# A nanobody against a phage CI repressor domain protein

The starting design is a 117-residue nanobody modelled against helices and loops of its target, a bacteriophage CI repressor N-terminal domain-containing protein.

Target sequence: MSNTSLVSVLHRLKELTGTSSDSALAKELGVSPQTLSSWKVRESIPYAFCIEAANRHSVSLDWLLLGIGSPARTAQAGPANAAQELLDLVQGLAPADLQALRIQIVDRLRLQELERRLEQLSAAVHSA

Starting design: EVQLVESGGGLVQPGGSLRLSCVGSGRDFGKYSVGWYRQAPGQEPEFLARIFSPDFSIYADSVKGRFTISRDLAKSTVYLQMDYLKPEDTAVYYCNAGRFSSTNDAWGQGTQVTVSS

Co-folded model of the target and the binder:
């Protein structure tokens, strides 16, 4: 079994959430059952979700995505460490996986910009 | 919304032990992952340990074997048992609670631990 397969990533997420079924996992992750089913049908690793979750919960991306090393992030903390960990992982990805990651990152950045713009518009309305 | 209160800090001699407590209030505290961090003056925060639901725990290499994280669900409390304390463990210790389904986490106010010969 590949340590970078979707099945392996979902298994490690189940360990973190203390769940044994996809239904329970989806609930604990805060994603719809349809979203989790979509990951399984496409055999696509939810890289953006994993990166965000690992950062917030101090989990190693190497462990979560690749099954390598300890589940704990290395001794250095903070955003710079997370960014370096991502760069290291990218060097190990196959071209197809790199493209999938790029797409997910681009989509996340677009969402963040829309959220920022909505926040700015909301502030402008309330400050009149 | 979860609110956290740390306690158990104090002054201890090198080689001594302390147990920190993080008491959580709010619904579903038991479903939160709870982590301990520390920050010495002029330094970046350092991750120490985190306990996940139900009892999966992870530790930073710097404290593995000396610190133990545990949870008492009935008391809505997470503990950090710190053994063989060293002067370099001197810092303010904070607990953090987060949940995979939420983008907001909670922080406690911090508790001072001083290890001095």
């Amino acid at each position: 079994m590949s340590n970078t397969s979707l099945v392996s990533v979902l298994h490690r997420l189940k360990e973190l959430t203390g769940t044994s079924s996809d239904s329970a996992l989806a609930k604990e992750l805060g994603v719809s059952p349809q979203t989790l089913s979509s990951w399984k049908v496409r055999e696509s690793i939810p890289y953006a979700f994993c990166i965000e979750a690992a950062n917030r919960h101090s989990v190693s991306l190497d462990w979560l995505l690749l099954g390598i090393g300890s589940p704990a992030r290395t001794a250095q903390a903070g955003p710079a460490n997370a960014a370096q960990e991502l760069l290291d992982l990218v060097q190990g990805l196959a071209p197809a996986d790199l493209q999938a990651l790029r797409i997910q990152i681009v989509d996340r950045l677009r969402l963040q910009e829309l959220e920022r713009r909505l926040e700015q518009l909301s502030a402008a309305v309330h400050s009149a | 919304e979860v609110q956290l209160v740390e306690s158990g800090g104090g002054l201890v001699q090198p080689g001594g032990s302390l147990r920190l407590s993080c008491v959580g209030s709010g619904r579903d505290f038991g479903k939160y992952s709870v982590g301990w961090y520390r920050q010495a003056p002029g330094q970046e925060p350092e991750f120490l340990a985190r306990i996940f639901s139900p009892d999966f725990s992870i530790y930073a290499d710097s404290v593995k074997g000396r610190f133990t994280i545990s949870r008492d669900l009935a008391k809505s409390t997470v503990y950090l048992q710190m053994d063989y304390l060293k002067p370099e463990d001197t810092a303010v210790y904070y607990c953090n609670a987060g949940r995979f389904s939420s983008t907001n986490d909670a922080w406690g106010q911090g508790t001072q631990v001083t290890v001095s010969s």

Numbering is sequential along each chain and follows no antibody scheme. All structures and binding effects here come from computation, not measurement.

Target H57 lies among binder R50 and F52 of CDR2 and F100 of CDR3, and hydrogen-bonds with binder S33 of CDR1. Binder F52, F56 and F100 share target L16, while binder I58 covers target V59, P71 and A72. Framework Y37 and F47 meet target S58. Binder R99 and S102 make backbone hydrogen bonds to target R56, and binder K31 forms a salt bridge with target E28.

Each mutant is built on, and compared with, the incumbent: the best design so far.

## F52Y

Q: What does adding a hydroxyl in CDR2, with F52Y, do?

A: The mutant is predicted to bind far worse, so F52 stays. The phenylalanine rests against target L16, H57 and V59, whereas the tyrosine mutant cannot be placed reliably. This largely nonpolar patch probably lacks room or a partner for a hydroxyl.

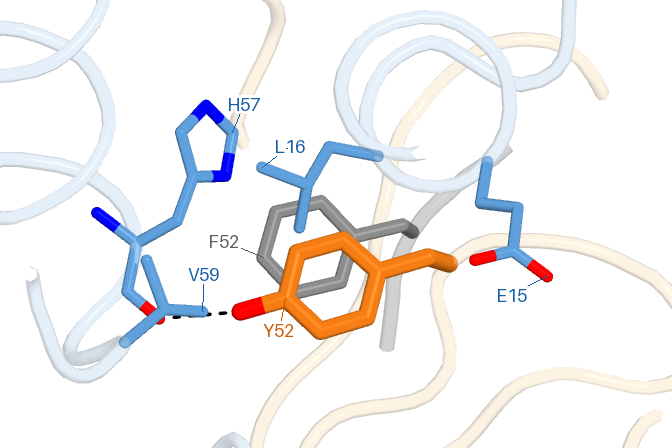
F52Y beside target E15, L16, H57 and V59, with the old side chain gray, the new one orange and target residues blue. The close-ups each come from a single predicted structure, whose polar contacts are dashed; only those that persist from model to model count as bonds in the text.

## G98V+R99T+T103R

Q: How does G98V+R99T+T103R, all in CDR3, fare?

A: It is predicted to bind better and becomes the incumbent. Binder G98 only grazes target H57, but valine lies against both R56 and H57. Binder T99 keeps the backbone hydrogen bond to target R56. Where binder T103 merely brushes that arginine, R103 reaches target E52 and forms a salt bridge. Fuller packing and charge pairing may both help, though no mutation is tested alone.

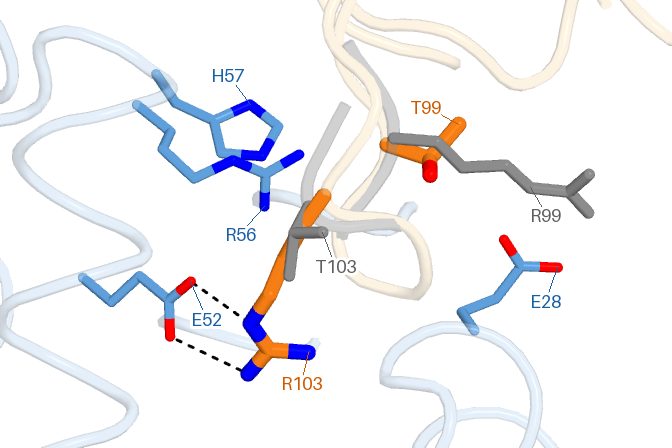
T103R and R99T with target E28, E52, R56 and H57.

## P54K

Q: What follows when P54K puts a lysine in CDR2?

A: Predicted binding improves, and K54 is carried forward. Both residues touch target G18, and binder F52 and I58 lose contact with target V59, so the contacts do not explain the gain. Removing proline's ring might let the loop settle more comfortably.

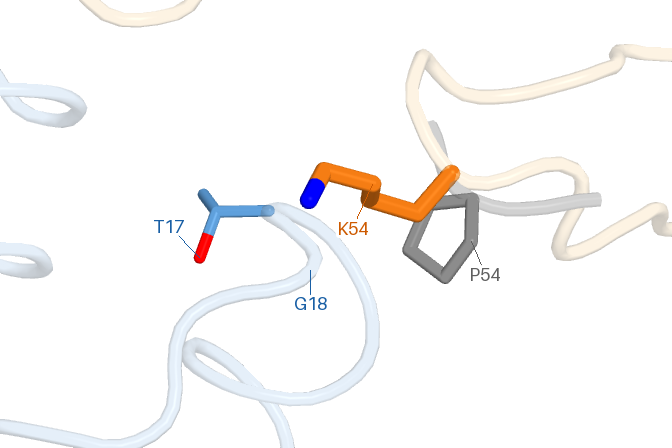
P54K next to target T17 and G18.

## R50F

Q: How does trading charge for an aromatic ring in CDR2, with R50F, turn out?

A: This mutant is predicted to bind far worse and is dropped. Binder R50 leans on target H57 and hydrogen-bonds to its backbone. Phenylalanine touches target H57 and S58, but its ring cannot donate that bond, and the added packing seems a poor substitute.

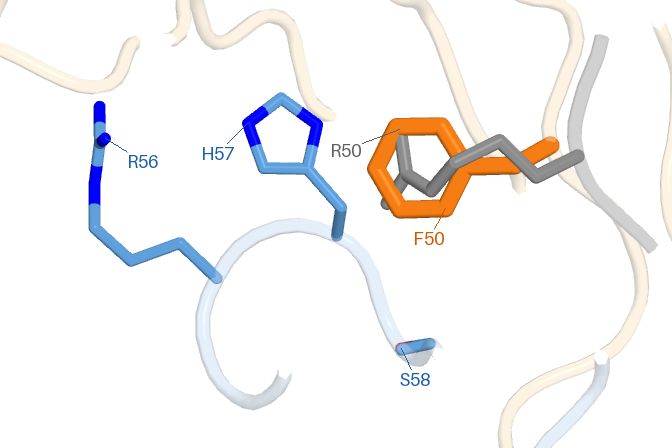
R50F with target R56, H57 and S58.

## S102L

Q: What is the effect of S102L, a larger, nonpolar side chain in CDR3?

A: Predicted binding is about the same, and the incumbent stands. Serine makes a backbone hydrogen bond to target R56, while leucine finds no lasting contact. That bond apparently contributes little.

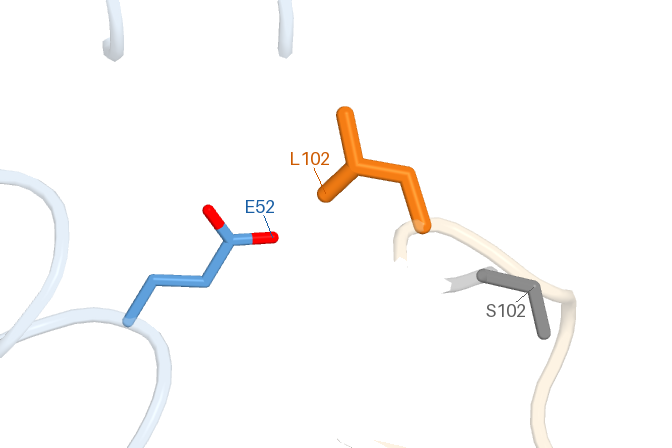
S102L near target E52, with the old binder laid onto the new pose.

## D105E

Q: What happens when D105E lengthens an acidic CDR3 side chain?

A: The mutant is predicted to bind about as well, so D105 stays. Aspartate's salt bridge with target R56 disappears, and glutamate has no regular partner. Binder V98 also loses that arginine, while binder T99 gains a backbone hydrogen bond to target H57. These changes may offset each other.

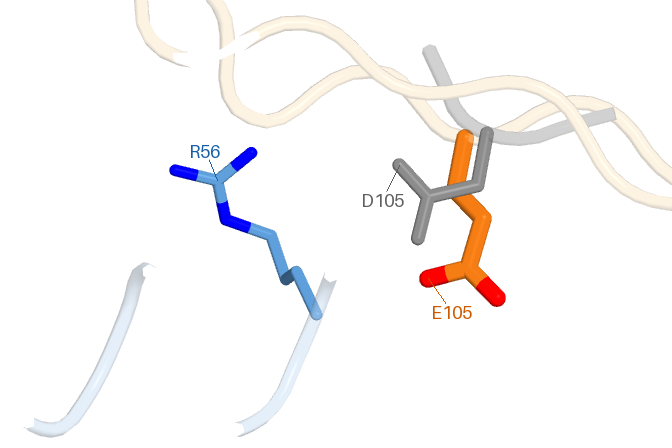
D105E beside target R56.

## R50T+K54H+F100Y

Q: How does R50T+K54H+F100Y, spanning CDR2 and CDR3, compare?

A: Far worse binding is predicted, and none of the mutations is kept. In the incumbent, R50 bonds to the backbone of target H57, K54 touches target G18, and F100 nestles among target L16, T17, L29, A53 and H57. The mutant has no dependable placement, and the blame cannot be divided from this result alone.

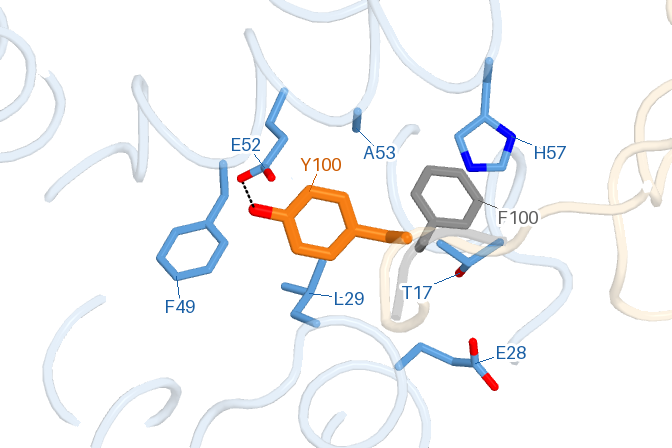
F100Y among target T17, E28, L29, F49, E52, A53 and H57.

## D55G

Q: What does removing a CDR2 side chain with D55G do?

A: The mutant is predicted to bind better and takes over as incumbent. Neither aspartate nor glycine touches the target consistently, although framework E46 gains contact with target A75. The cause is probably indirect: glycine allows more backbone shapes, and it removes a negative charge from a loop near target E15.

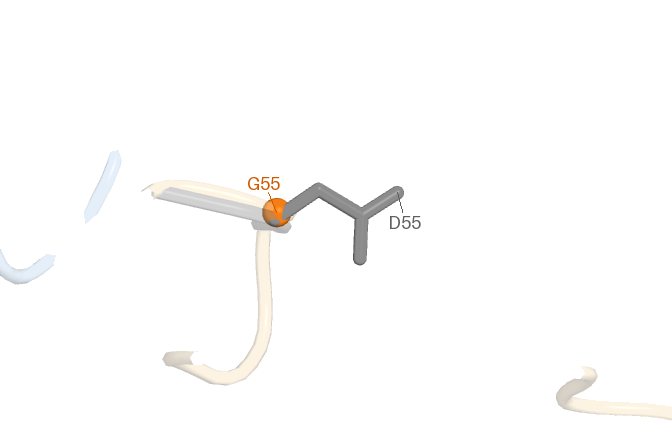
D55G with the old binder laid onto the new pose and no target residue close enough to draw.

## F56S+T99V+F100L

Q: What comes of F56S+T99V+F100L, in CDR2 and CDR3?

A: It is predicted to bind far worse, leaving the incumbent in place. Binder F56 lies against target E15 and L16, contacts that serine gives up. Binder V99 retains the backbone bond to target R56. Compared with F100, leucine keeps target T17, A53 and H57, loses L16 and L29, and picks up R56 and E28, the latter with a backbone hydrogen bond.

Elsewhere, binder F52 regains target V59, and binder K54 gains a salt bridge with target E15 and a hydrogen bond to the backbone of target T19. Binder S33 loses its bond to target H57, and binder R103 its salt bridge with target E52. The new polar contacts seem not to repay these losses and the missing aromatic packing, but no single cause is isolated.

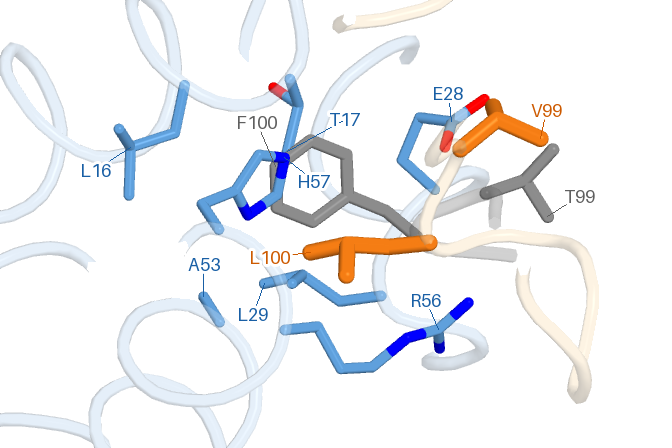
F100L and T99V with target L16, T17, E28, L29, A53, R56 and H57.

## S53Y+F56S+V98E

Q: Where does S53Y+F56S+V98E, in the same loops, land?

A: Predicted binding is far worse, so the mutant is discarded. Beforehand, binder S53 skims target E28, binder F56 covers target E15 and L16, and binder V98 sits against target R56 and H57. Afterwards the arrangement is too uncertain to read. Crowding by tyrosine, loss of a ring and burial of a charge are all possible causes.

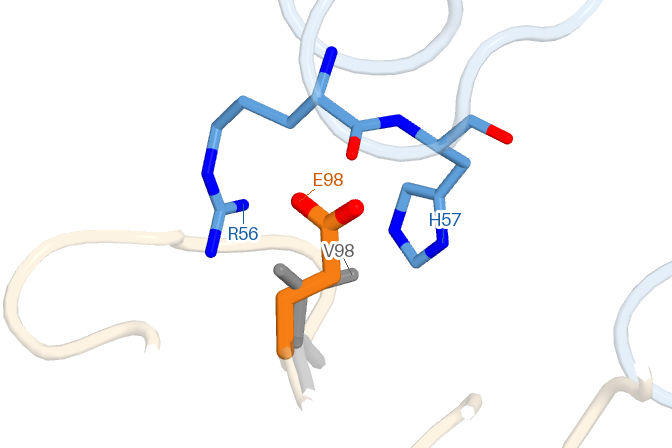
V98E near target R56 and H57, with the mutant laid onto the earlier design's pose.

## K54Y

Q: How does CDR2 respond to K54Y?

A: The mutant is predicted to bind far worse, and lysine remains. Both side chains contact target T17 and G18, which leaves the drop unexplained. Since lysine also outperforms proline, flexibility or positive charge may matter here.

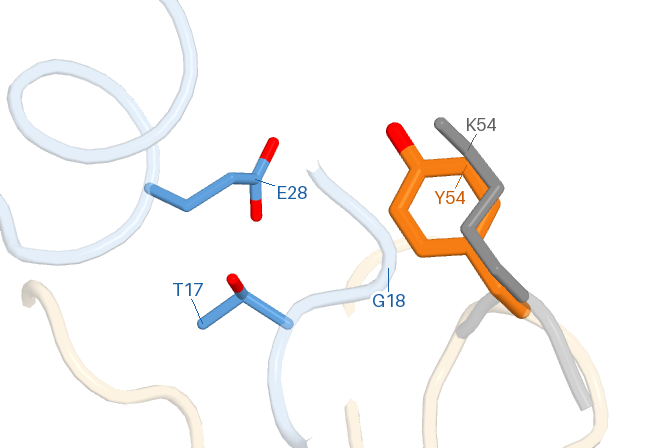
K54Y with target T17, G18 and E28.

## F100Y

Q: What does the CDR3 mutation F100Y do on its own?

A: It makes predicted binding far worse and is not kept. Phenylalanine fits among target L16, T17, L29, A53 and H57, but with tyrosine no trustworthy complex emerges. A snug, mostly nonpolar pocket would plausibly penalize the hydroxyl, which needs space and must shed water. This mutation could be enough to account for the result of R50T+K54H+F100Y, though that does not clear the others.

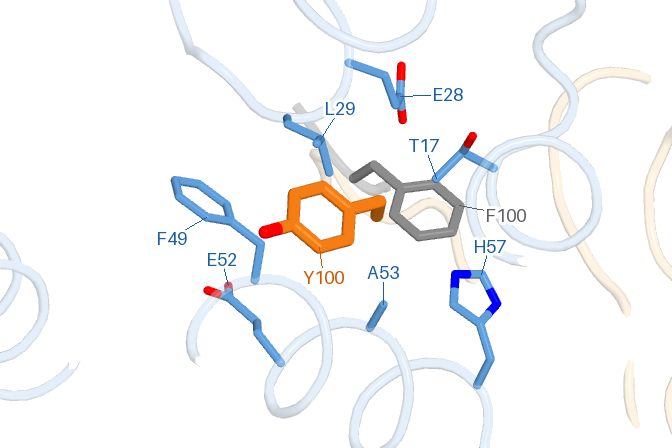
F100Y with target T17, E28, L29, F49, E52, A53 and H57.

## S33T

Q: What does an extra methyl group in CDR1, from S33T, bring?

A: Worse binding is predicted, so serine stays. Threonine preserves the hydrogen bond to target H57 and also presses against that residue. An added contact need not be favorable, and this one may crowd the histidine.

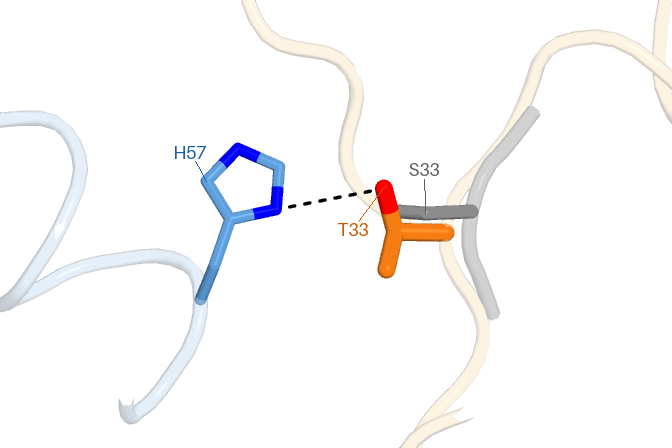
S33T beside target H57.

## F56W+I58M+D105W

Q: How does F56W+I58M+D105W, across CDR2 and CDR3, perform?

A: It is predicted to bind far worse, and the incumbent holds. Binder W56 keeps target L16 but exchanges E15 for P71. Binder M58, like isoleucine, covers target V59, P71 and A72. Binder W105 lies against target R56 in place of a salt bridge.

Target R56 also loses its contact with binder V98 and its backbone bond from binder S102, while gaining one from binder F100. Framework E46 parts from target A75. The bulky tryptophans may shift the interface, but the individual effects cannot be separated.

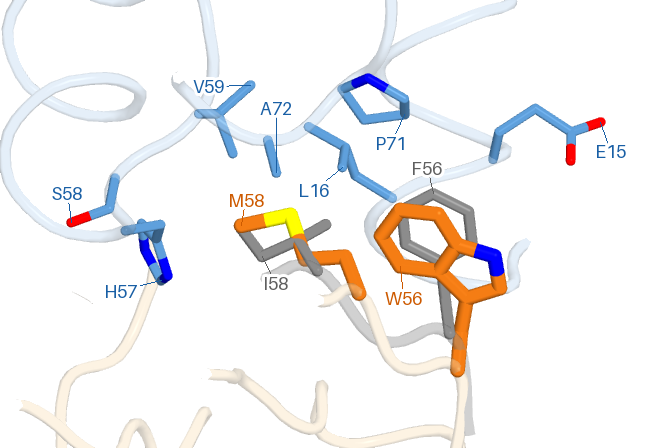
I58M and F56W with target E15, L16, H57, S58, V59, P71 and A72.

## D105E with G55 present

Q: What does D105E do in CDR3 now that the incumbent carries G55?

A: Again, predicted binding is essentially unchanged, and D105 is retained. The salt bridge with target R56 goes, glutamate makes no persistent contact, and binder T99 gains a backbone bond to target H57. The repeat suggests that this salt bridge is replaceable.

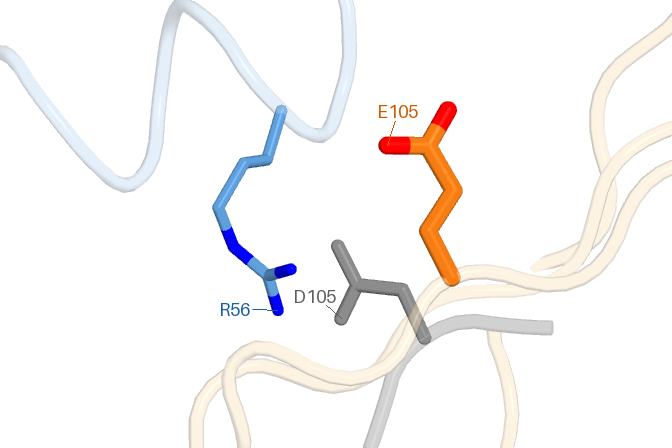
D105E next to target R56.

## R50Y

Q: What happens with R50Y, a ring bearing a hydroxyl, in CDR2?

A: The mutant is predicted to bind far worse, so R50 stays. Arginine touches target H57 and bonds to its backbone, whereas the tyrosine mutant finds no convincing position. Together with R50F, this suggests that a rigid ring cannot replace arginine's reach, charge or bonding geometry.

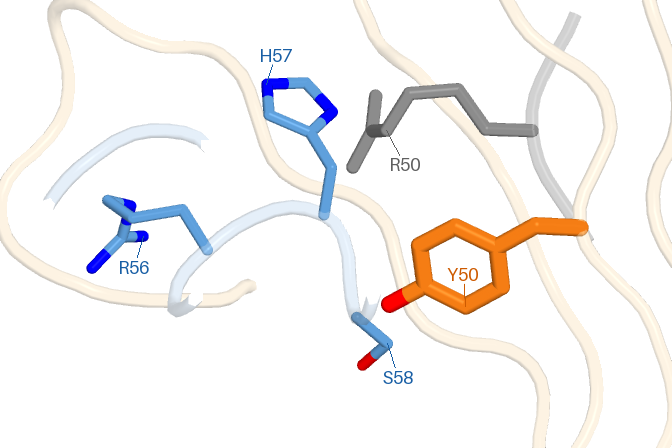
R50Y with target R56, H57 and S58.

## The final design

The best design carries P54K+D55G+G98V+R99T+T103R. It is predicted to bind far better than the start, and its interface is modelled with confidence.

Final sequence: EVQLVESGGGLVQPGGSLRLSCVGSGRDFGKYSVGWYRQAPGQEPEFLARIFSKGFSIYADSVKGRFTISRDLAKSTVYLQMDYLKPEDTAVYYCNAVTFSSRNDAWGQGTQVTVSS

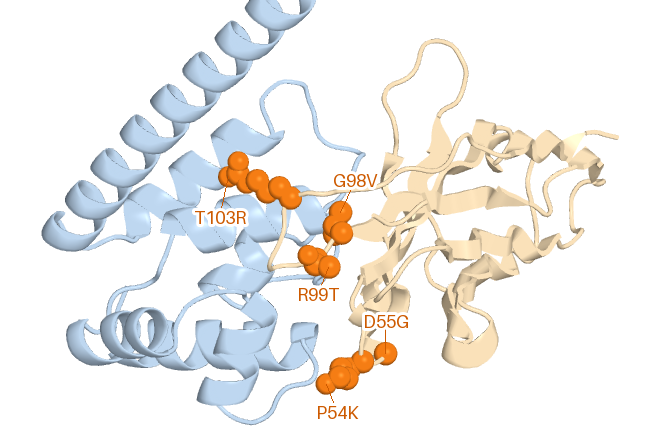
The whole final complex, with the target pale blue, the binder pale orange and side chains that differ from the start as orange spheres.

## What this target wants

The predictions favor a binder that surrounds target H57 and covers the nonpolar surface around target L16. On the binder, that means phenylalanine at 52 and 100, a small serine at 33, and arginine at 50 to reach the target's backbone. Binder F56 and I58 extend the packing, though they are only changed alongside other mutations. Framework Y37 and F47 meet target S58 and go untested.

In CDR3, the predictions favor V98, T99 and R103 as a set, supplying compact packing, a backbone bond to target R56 and a positive charge for target E52. In CDR2 they favor lysine at 54 and glycine at 55, for less certain reasons. Binder positions 102 and 105 tolerate leucine and glutamate respectively, without gain.

The changes to avoid, on these predictions, are tyrosine at binder 52, 54 or 100, an aromatic ring at 50, and threonine at 33. Around target H57, even an added hydroxyl or methyl group can lower predicted binding.